Side-chain edits in a minibinder against an EspA/EspE-like protein

The target is ESX-1 secretion-associated protein EspA/EspE-like domain-containing protein, from Mycobacteriaceae.

Target sequence: MSVVDAFLSTWARARASFGEGIPQDGGGLDHSARLESLRDEVESATPGSDWTGAGAEGYRDRNARQARALGALADLDRRLAAEVDRSAAVVAAGRRELDAVRQWVLDAAATTPETPAGQQMLWPVISKGAGEVAEIIQRSHSDLAAIAARMRTLGAEYEELGRSAR

Starting binder sequence: MSKKEKRKLAFAMTVEILAMVGTKEEVVRYGLDFYPDDDDARADWIEALRAEFPGDPEAEAAIEEAQ

In silico complex, binder last:
Amino acid sequence: MSVVDAFLSTWARARASFGEGIPQDGGGLDHSARLESLRDEVESATPGSDWTGAGAEGYRDRNARQARALGALADLDRRLAAEVDRSAAVVAAGRRELDAVRQWVLDAAATTPETPAGQQMLWPVISKGAGEVAEIIQRSHSDLAAIAARMRTLGAEYEELGRSAR
Amino acid sequence: MSKKEKRKLAFAMTVEILAMVGTKEEVVRYGLDFYPDDDDARADWIEALRAEFPGDPEAEAAIEEAQ
Repeated sequence: MSVVDAFLSTWARARASFGEGIPQDGGGLDHSARLESLRDEVESATPGSDWTGAGAEGYRDRNARQARALGALADLDRRLAAEVDRSAAVVAAGRRELDAVRQWVLDAAATTPETPAGQQMLWPVISKGAGEVAEIIQRSHSDLAAIAARMRTLGAEYEELGRSAR
Repeated sequence: MSKKEKRKLAFAMTVEILAMVGTKEEVVRYGLDFYPDDDDARADWIEALRAEFPGDPEAEAAIEEAQ
């Protein structure tokens, strides 16, 4: 087994943790434009001040609360979609950076003899490549953890909005 | 993430790779020779060696000889 083959084995496990295929974007989760249209429809259906009394006041109050809930939900949808997009970008960048490290190691090895002495001369190259892989993993996991924390906060805001609208 | 946590992962990966192609003595010496005066880096390299070669008398002997 060459030292490059040993590196590629470990690299491949790291690369697999970033997955394959097109990362999902947030566009399918962002219903904010539709929700804002519904908010505008609720506001336009609210009778003017010429309708008076306790029944009219209660109806206007309920419509105002419903319109505010739709706007708040639109904002939450927009923020959630942005976090999904940010997550996809972190994954895509990690994949590109890992592929670049792989290519850099292969390029450095391409001019090195297959002798035991030549293989040992690659040890500093492999050590640097492993360091780059470790950095990419740690940075990507840190970024994804921050995204996940913000998504948990959004989840709590969705739940609070649902309670308030009832 | 701290510099120490990043270094520990890098060392663990480096030891794993080099252990596939080098002798235990060669792997031990490589890292310790790289950090002759950095006690924290040497400790982190030894930690990586012990994770790769748990309870291994040959690895422990090489560590003792290189210190």

All structures here are computed models, and every binding outcome is a prediction drawn from them, not a measurement.

1. What does M13→L, in the binder's first helix, do to the starting design? Result: The edited design is a better predicted binder. Methionine touches target V133 and A134, and leucine keeps both while also reaching T10. Elsewhere, binder L9 gains contact with target I137, and binder E16 forms a hydrogen bond to target T10. The branched, less flexible leucine may fit this largely nonpolar patch more snugly. This design becomes the template, the best so far and the base for further edits.

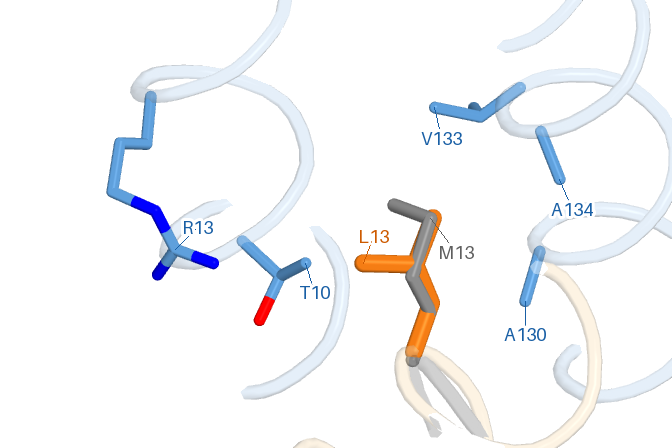
M13→L is shown with target T10, R13, A130, V133 and A134, with the old side chain gray, the new one orange and target residues blue. These views use one predicted model apiece and draw its polar contacts as dashes; the description keeps to bonds found in a majority of the models.

2. How does the template respond to K6→T, earlier in the same helix? Result: Computed binding goes up. Lysine contacts only target Q138, whereas threonine lies against both E135 and Q138. A hydrogen bond from the backbone of binder E5 to Q138 is lost. A short, uncharged side chain may settle against this polar stretch more easily than a long, mobile one. The edit joins M13→L in the template.

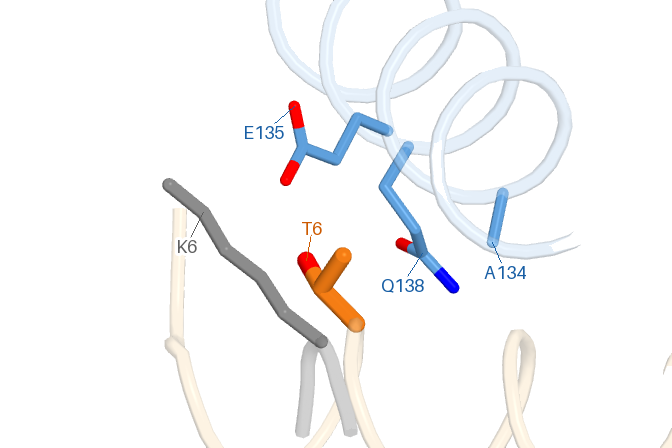
K6→T is shown beside target A134, E135 and Q138.

3. What follows from E16→T in the binder's first helix? Result: The predicted effect is negative. Glutamate makes a hydrogen bond to target T10 and a salt bridge with target R13, while threonine only grazes T10. The lost polar contacts may contribute, but so may threonine's branching close to the backbone, which suits a helix poorly. The template keeps E16.

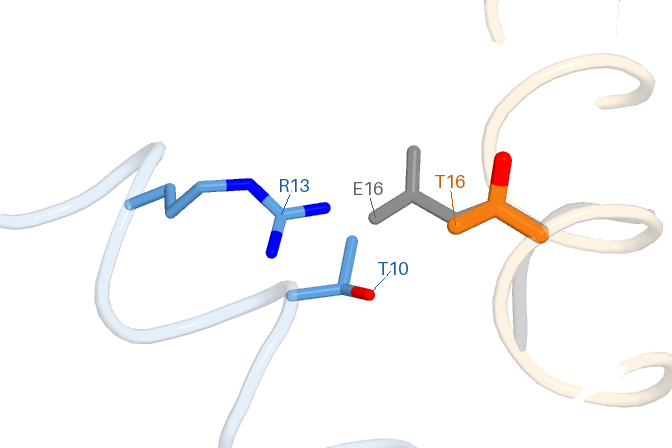
E16→T is shown with target T10 and R13.

4. What happens with E26→K, a charge reversal in the binder's second helix? Result: Computed binding falls sharply. In the template, glutamate rests against target W123, but the lysine variant cannot be placed on the target reliably. E26 has no salt bridge to the target, so its contacts do not explain a loss this large. The edit is dropped.

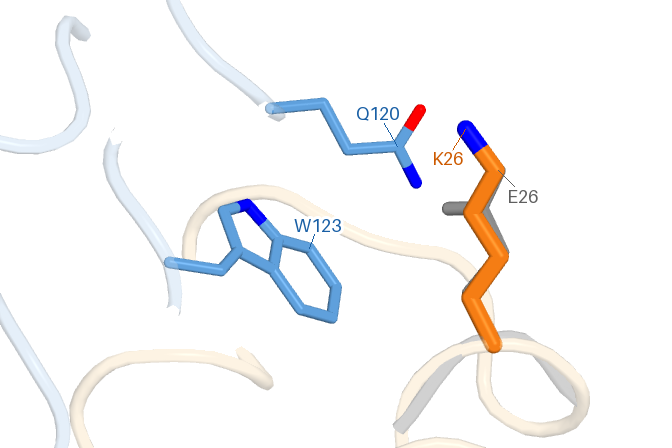
E26→K, laid onto the earlier design's pose, is shown with target Q120 and W123.

5. What is the effect of L18→F in the binder's first helix? Result: Predicted binding is about the same. Leucine touches target W123, and the larger phenylalanine ring reaches V3 and I126 as well. This nonpolar area appears to have room for a ring, though the added contacts bring no clear gain. The template retains L18.

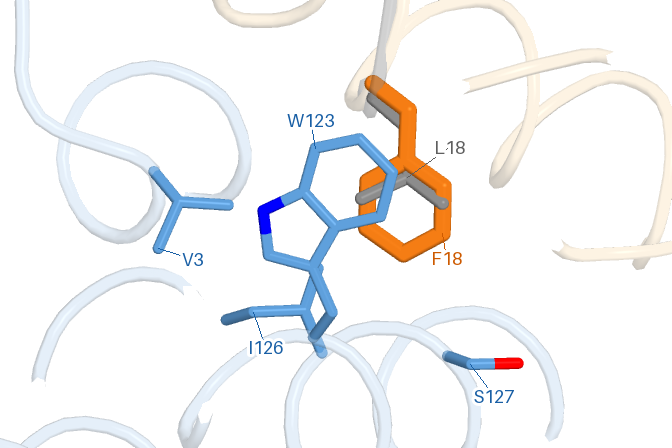
L18→F is shown among target V3, W123, I126 and S127.

6. How does the design fare with I17→L, also in the first helix? Result: It is a much poorer predicted binder. Isoleucine nestles among target A6, F7, T10 and I126, bridging two target helices. With leucine, the model finds no dependable binding arrangement. The two side chains have the same size but branch at different carbons, which suggests that this site is sensitive to shape. I17 stays.

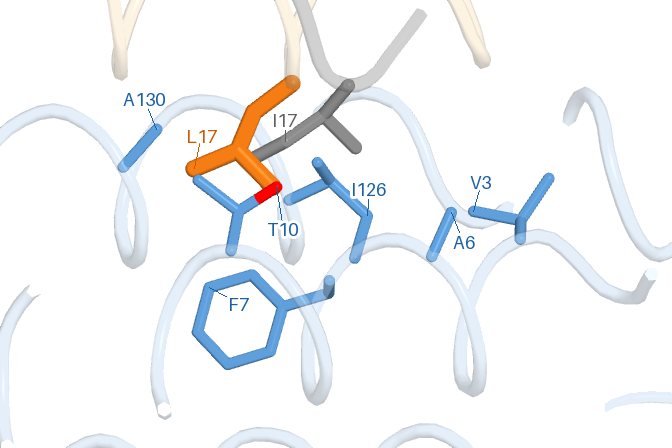
I17→L is shown among target V3, A6, F7, T10, I126 and A130.

7. What does the binder edit L18→I do? Result: Computed binding is essentially unchanged. Isoleucine contacts target W123 just as leucine does, and binder T6 picks up a contact with target A134. Position 18 seems less particular about branching than its neighbor, perhaps because either side chain can cover the tryptophan. The template stays as it is.

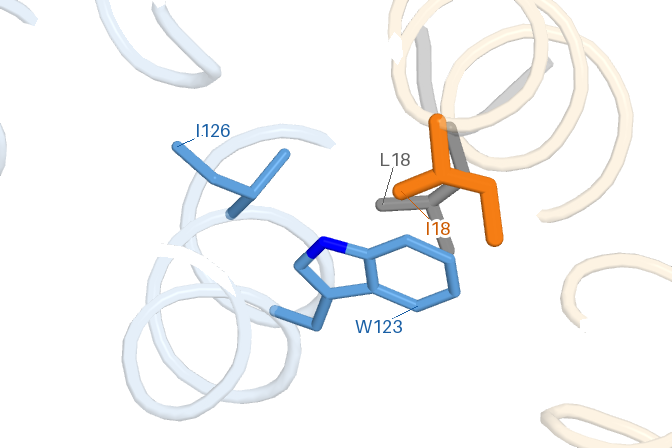
L18→I is shown next to target W123 and I126.

8. What comes of Y30→D in the binder's second helix? Result: The edit is predicted to weaken binding greatly. Tyrosine lies against target W123 and S127, whereas aspartate keeps only W123. Binder V21 also loses touch with W123. A short, charged side chain is probably a poor substitute for a ring beside the broad face of a tryptophan. The template keeps Y30.

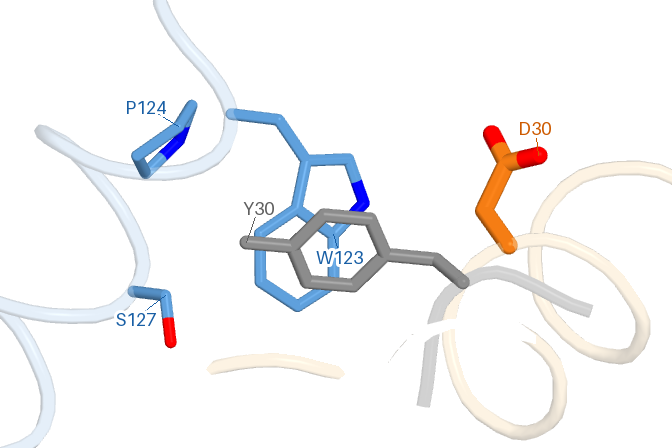
Y30→D is shown with target W123, P124 and S127.

9. How does L18→Y in the binder's first helix compare with the template? Result: The variant is a poorer predicted binder. Like phenylalanine, tyrosine adds target V3 and I126 to leucine's contact with W123. However, binder V21 loses target W123, and binder Y30 loses target S127. Since phenylalanine is tolerated, the likely culprit is the hydroxyl, whose polarity or added length may unsettle the neighboring side chains. The edit is not kept.

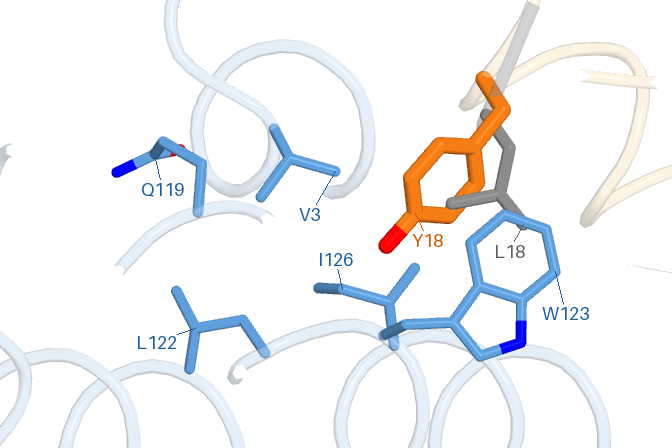
L18→Y is shown among target V3, Q119, L122, W123 and I126.

10. What happens when the binder takes E16→P? Result: The predicted effect is strongly negative. The hydrogen bond to target T10 and the salt bridge with R13 disappear, and proline makes no lasting contact with the target. Binder V21 also parts from target M1. Proline cannot donate the backbone hydrogen bond that a helix needs, so it may distort the helix carrying most of the interface. E16 remains.

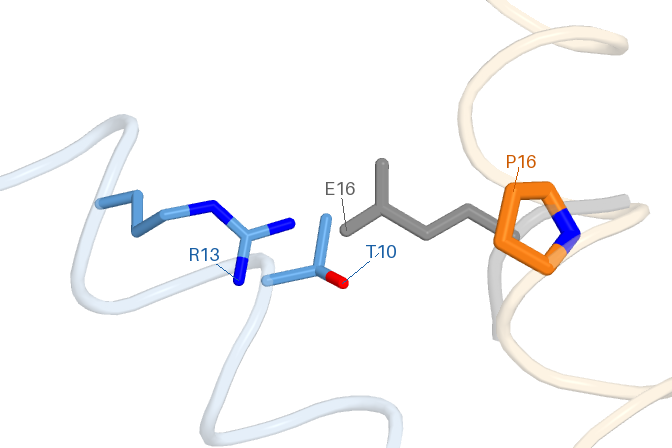
E16→P is shown beside target T10 and R13.

11. What does Y30→R do in the binder's second helix? Result: Computed binding goes down. Arginine keeps tyrosine's contact with target W123 but not the one with S127. Binder V21 loses W123, while binder T6 gains target A134. The drop is smaller than with aspartate, perhaps because arginine's long chain and flat tip replace more of the ring's surface. The template is unchanged.

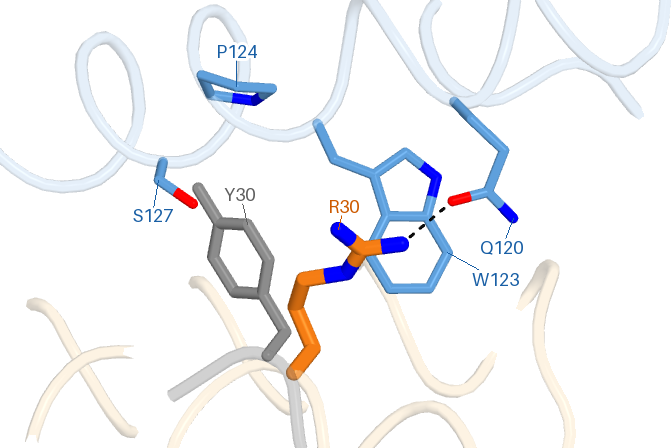
Y30→R is shown with target Q120, W123, P124 and S127.

12. What is the outcome of E16→D in the binder's first helix? Result: Predicted binding is far weaker. The modeled complex is too uncertain to show what replaces glutamate's bonds to target T10 and R13. Aspartate keeps the negative charge, so charge alone is not enough. It is one carbon shorter and less favorable in a helix, and it may hold that charge in an awkward place. The edit is set aside.

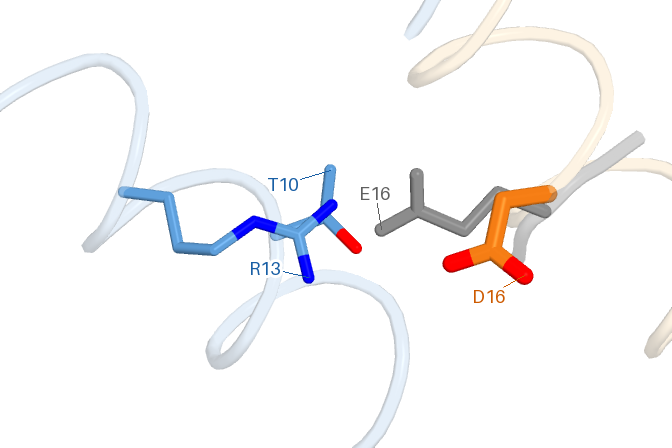
E16→D is shown with target T10 and R13.

13. How does the binder respond to I17→V? Result: Computed binding drops steeply. Isoleucine's fit against target A6, F7, T10 and I126 gives way to a complex with no trustworthy placement. Valine branches at the same carbon but lacks one methyl group. Taken with the leucine trial, this suggests that the site needs both isoleucine's shape and its full length. The template keeps I17.

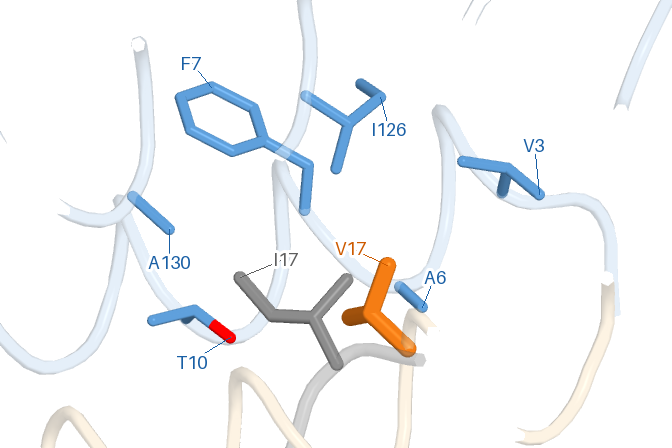
I17→V is shown among target V3, A6, F7, T10, I126 and A130.

14. What follows from L9→H in the binder's first helix? Result: The variant is a far poorer predicted binder. Leucine lies along target A134, I137 and Q138, while the histidine variant has no well-defined position on the target. A flat, polar ring probably matches the alanine and isoleucine surface less well than an aliphatic side chain does. L9 is retained.

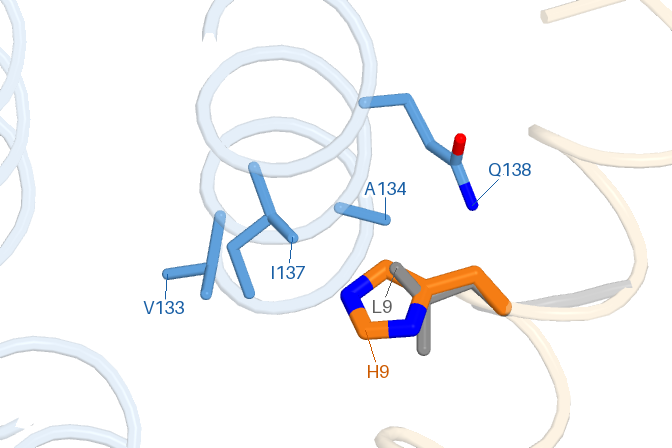
L9→H, laid onto the earlier design's pose, is shown with target V133, A134, I137 and Q138.

15. What is the effect of I17→K on the binder? Result: This edit is predicted to weaken binding severely. The model gives no reliable counterpart to isoleucine's contacts with target A6, F7, T10 and I126. Lysine would bring an unbranched chain and a positive charge into a mostly nonpolar site. Because leucine and valine also fare badly, the loss of isoleucine's shape may be reason enough. The edit is discarded.

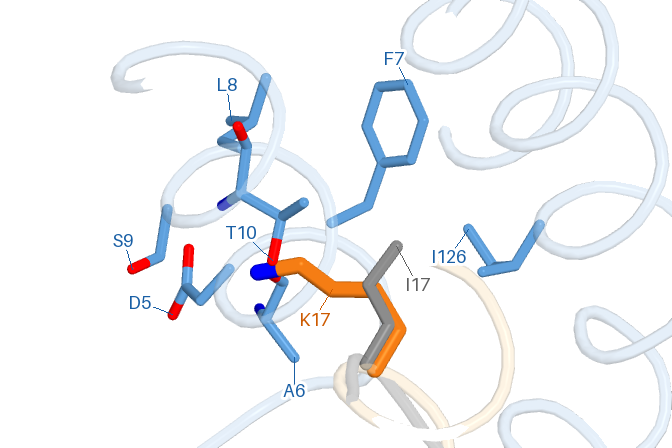
I17→K, laid onto the earlier design's pose, is shown with nearby target residues including A6, F7, T10 and I126.

16. What does Y30→H do in the binder's second helix? Result: The predicted effect is roughly neutral. Histidine preserves tyrosine's contact with target W123 and meets S127 through a hydrogen bond. Binder T6 also gains target A134. Unlike aspartate and arginine, histidine offers an aromatic ring and engages both target residues, which may be why it can stand in for tyrosine. With no clear gain, the template keeps Y30.

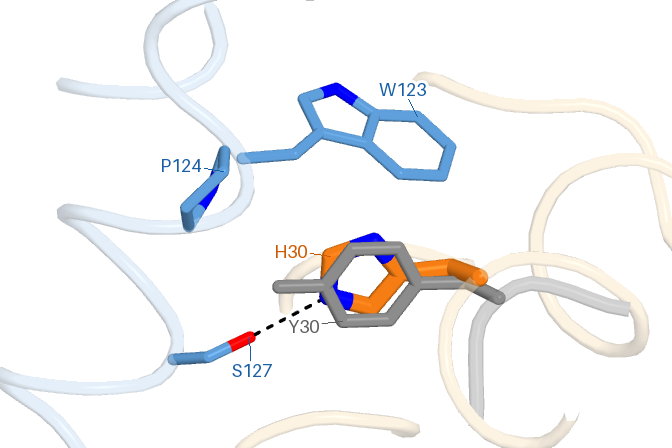
Y30→H is shown with target W123, P124 and S127.

17. How does the template fare with T6→D in its first helix? Result: Computed binding goes down by a large margin. Threonine sits against target E135 and Q138, but the aspartate variant yields no convincing bound arrangement. A negative charge next to E135 would be repelled, a plausible cause of the loss. T6 stays.

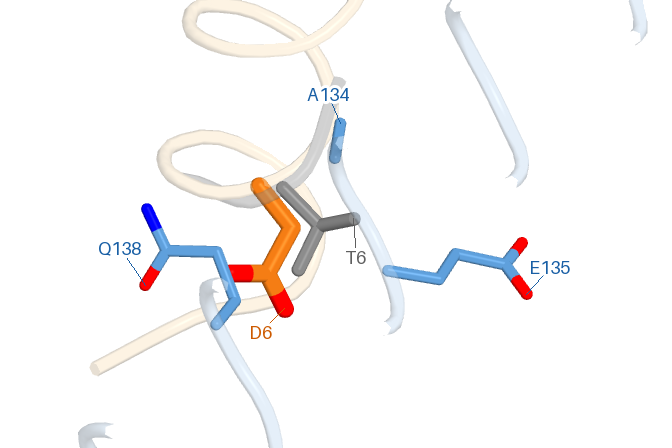
T6→D, laid onto the earlier design's pose, is shown with target A134, E135 and Q138.

18. What comes of the binder edit E16→S? Result: Predicted binding holds about steady. Serine gives up the hydrogen bond to target T10 and the salt bridge with R13, merely brushing T10, while binder T6 gains target A134. Glutamate's bonds therefore appear dispensable. Threonine, aspartate and proline may suffer more from what they introduce, such as helix strain or a misplaced charge, though the contacts do not settle this. The template keeps E16.

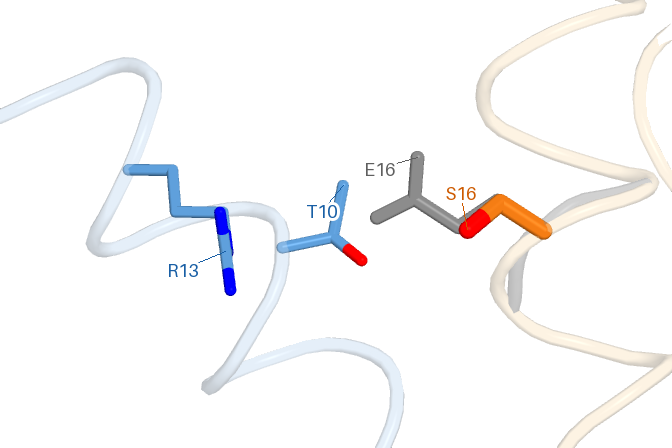
E16→S is shown beside target T10 and R13.

The best design overall is the template from trial 2, carrying M13→L and K6→T. It is a much better predicted binder than the starting design, and its interface is modeled with confidence.

Final binder sequence: MSKKETRKLAFALTVEILAMVGTKEEVVRYGLDFYPDDDDARADWIEALRAEFPGDPEAEAAIEEAQ

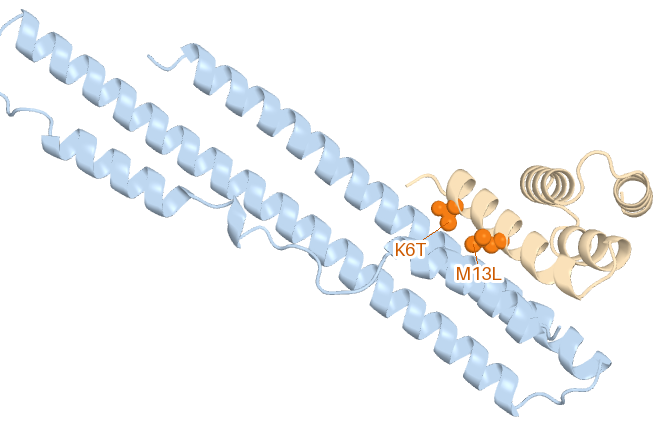
The whole final complex is shown with the target pale blue, the binder pale orange and the side chains that differ from the start as orange spheres.

Against this target, the predictions favor a row of well-fitted nonpolar side chains along the binder's first helix. Binder position 17 calls for isoleucine against target A6, F7, T10 and I126, with even leucine and valine strongly disfavored. Leucine is preferred to methionine at binder position 13, facing target T10, V133 and A134, and to histidine at position 9, facing target A134, I137 and Q138. Beside target E135 and Q138, binder position 6 does best with small, neutral threonine and worst with aspartate.

Around target W123, the predictions favor a nonpolar leucine, isoleucine or phenylalanine at binder position 18, but not tyrosine. Binder position 30 suits a ring that also reaches target S127, either tyrosine or histidine, rather than charged aspartate or arginine. Binder position 26 favors glutamate over lysine. At binder position 16, near target T10 and R13, glutamate and serine both serve, while threonine and especially aspartate and proline are best avoided. Binder M1, T14, M20, V21 and V27 also touch the target, but their preferences remain untested.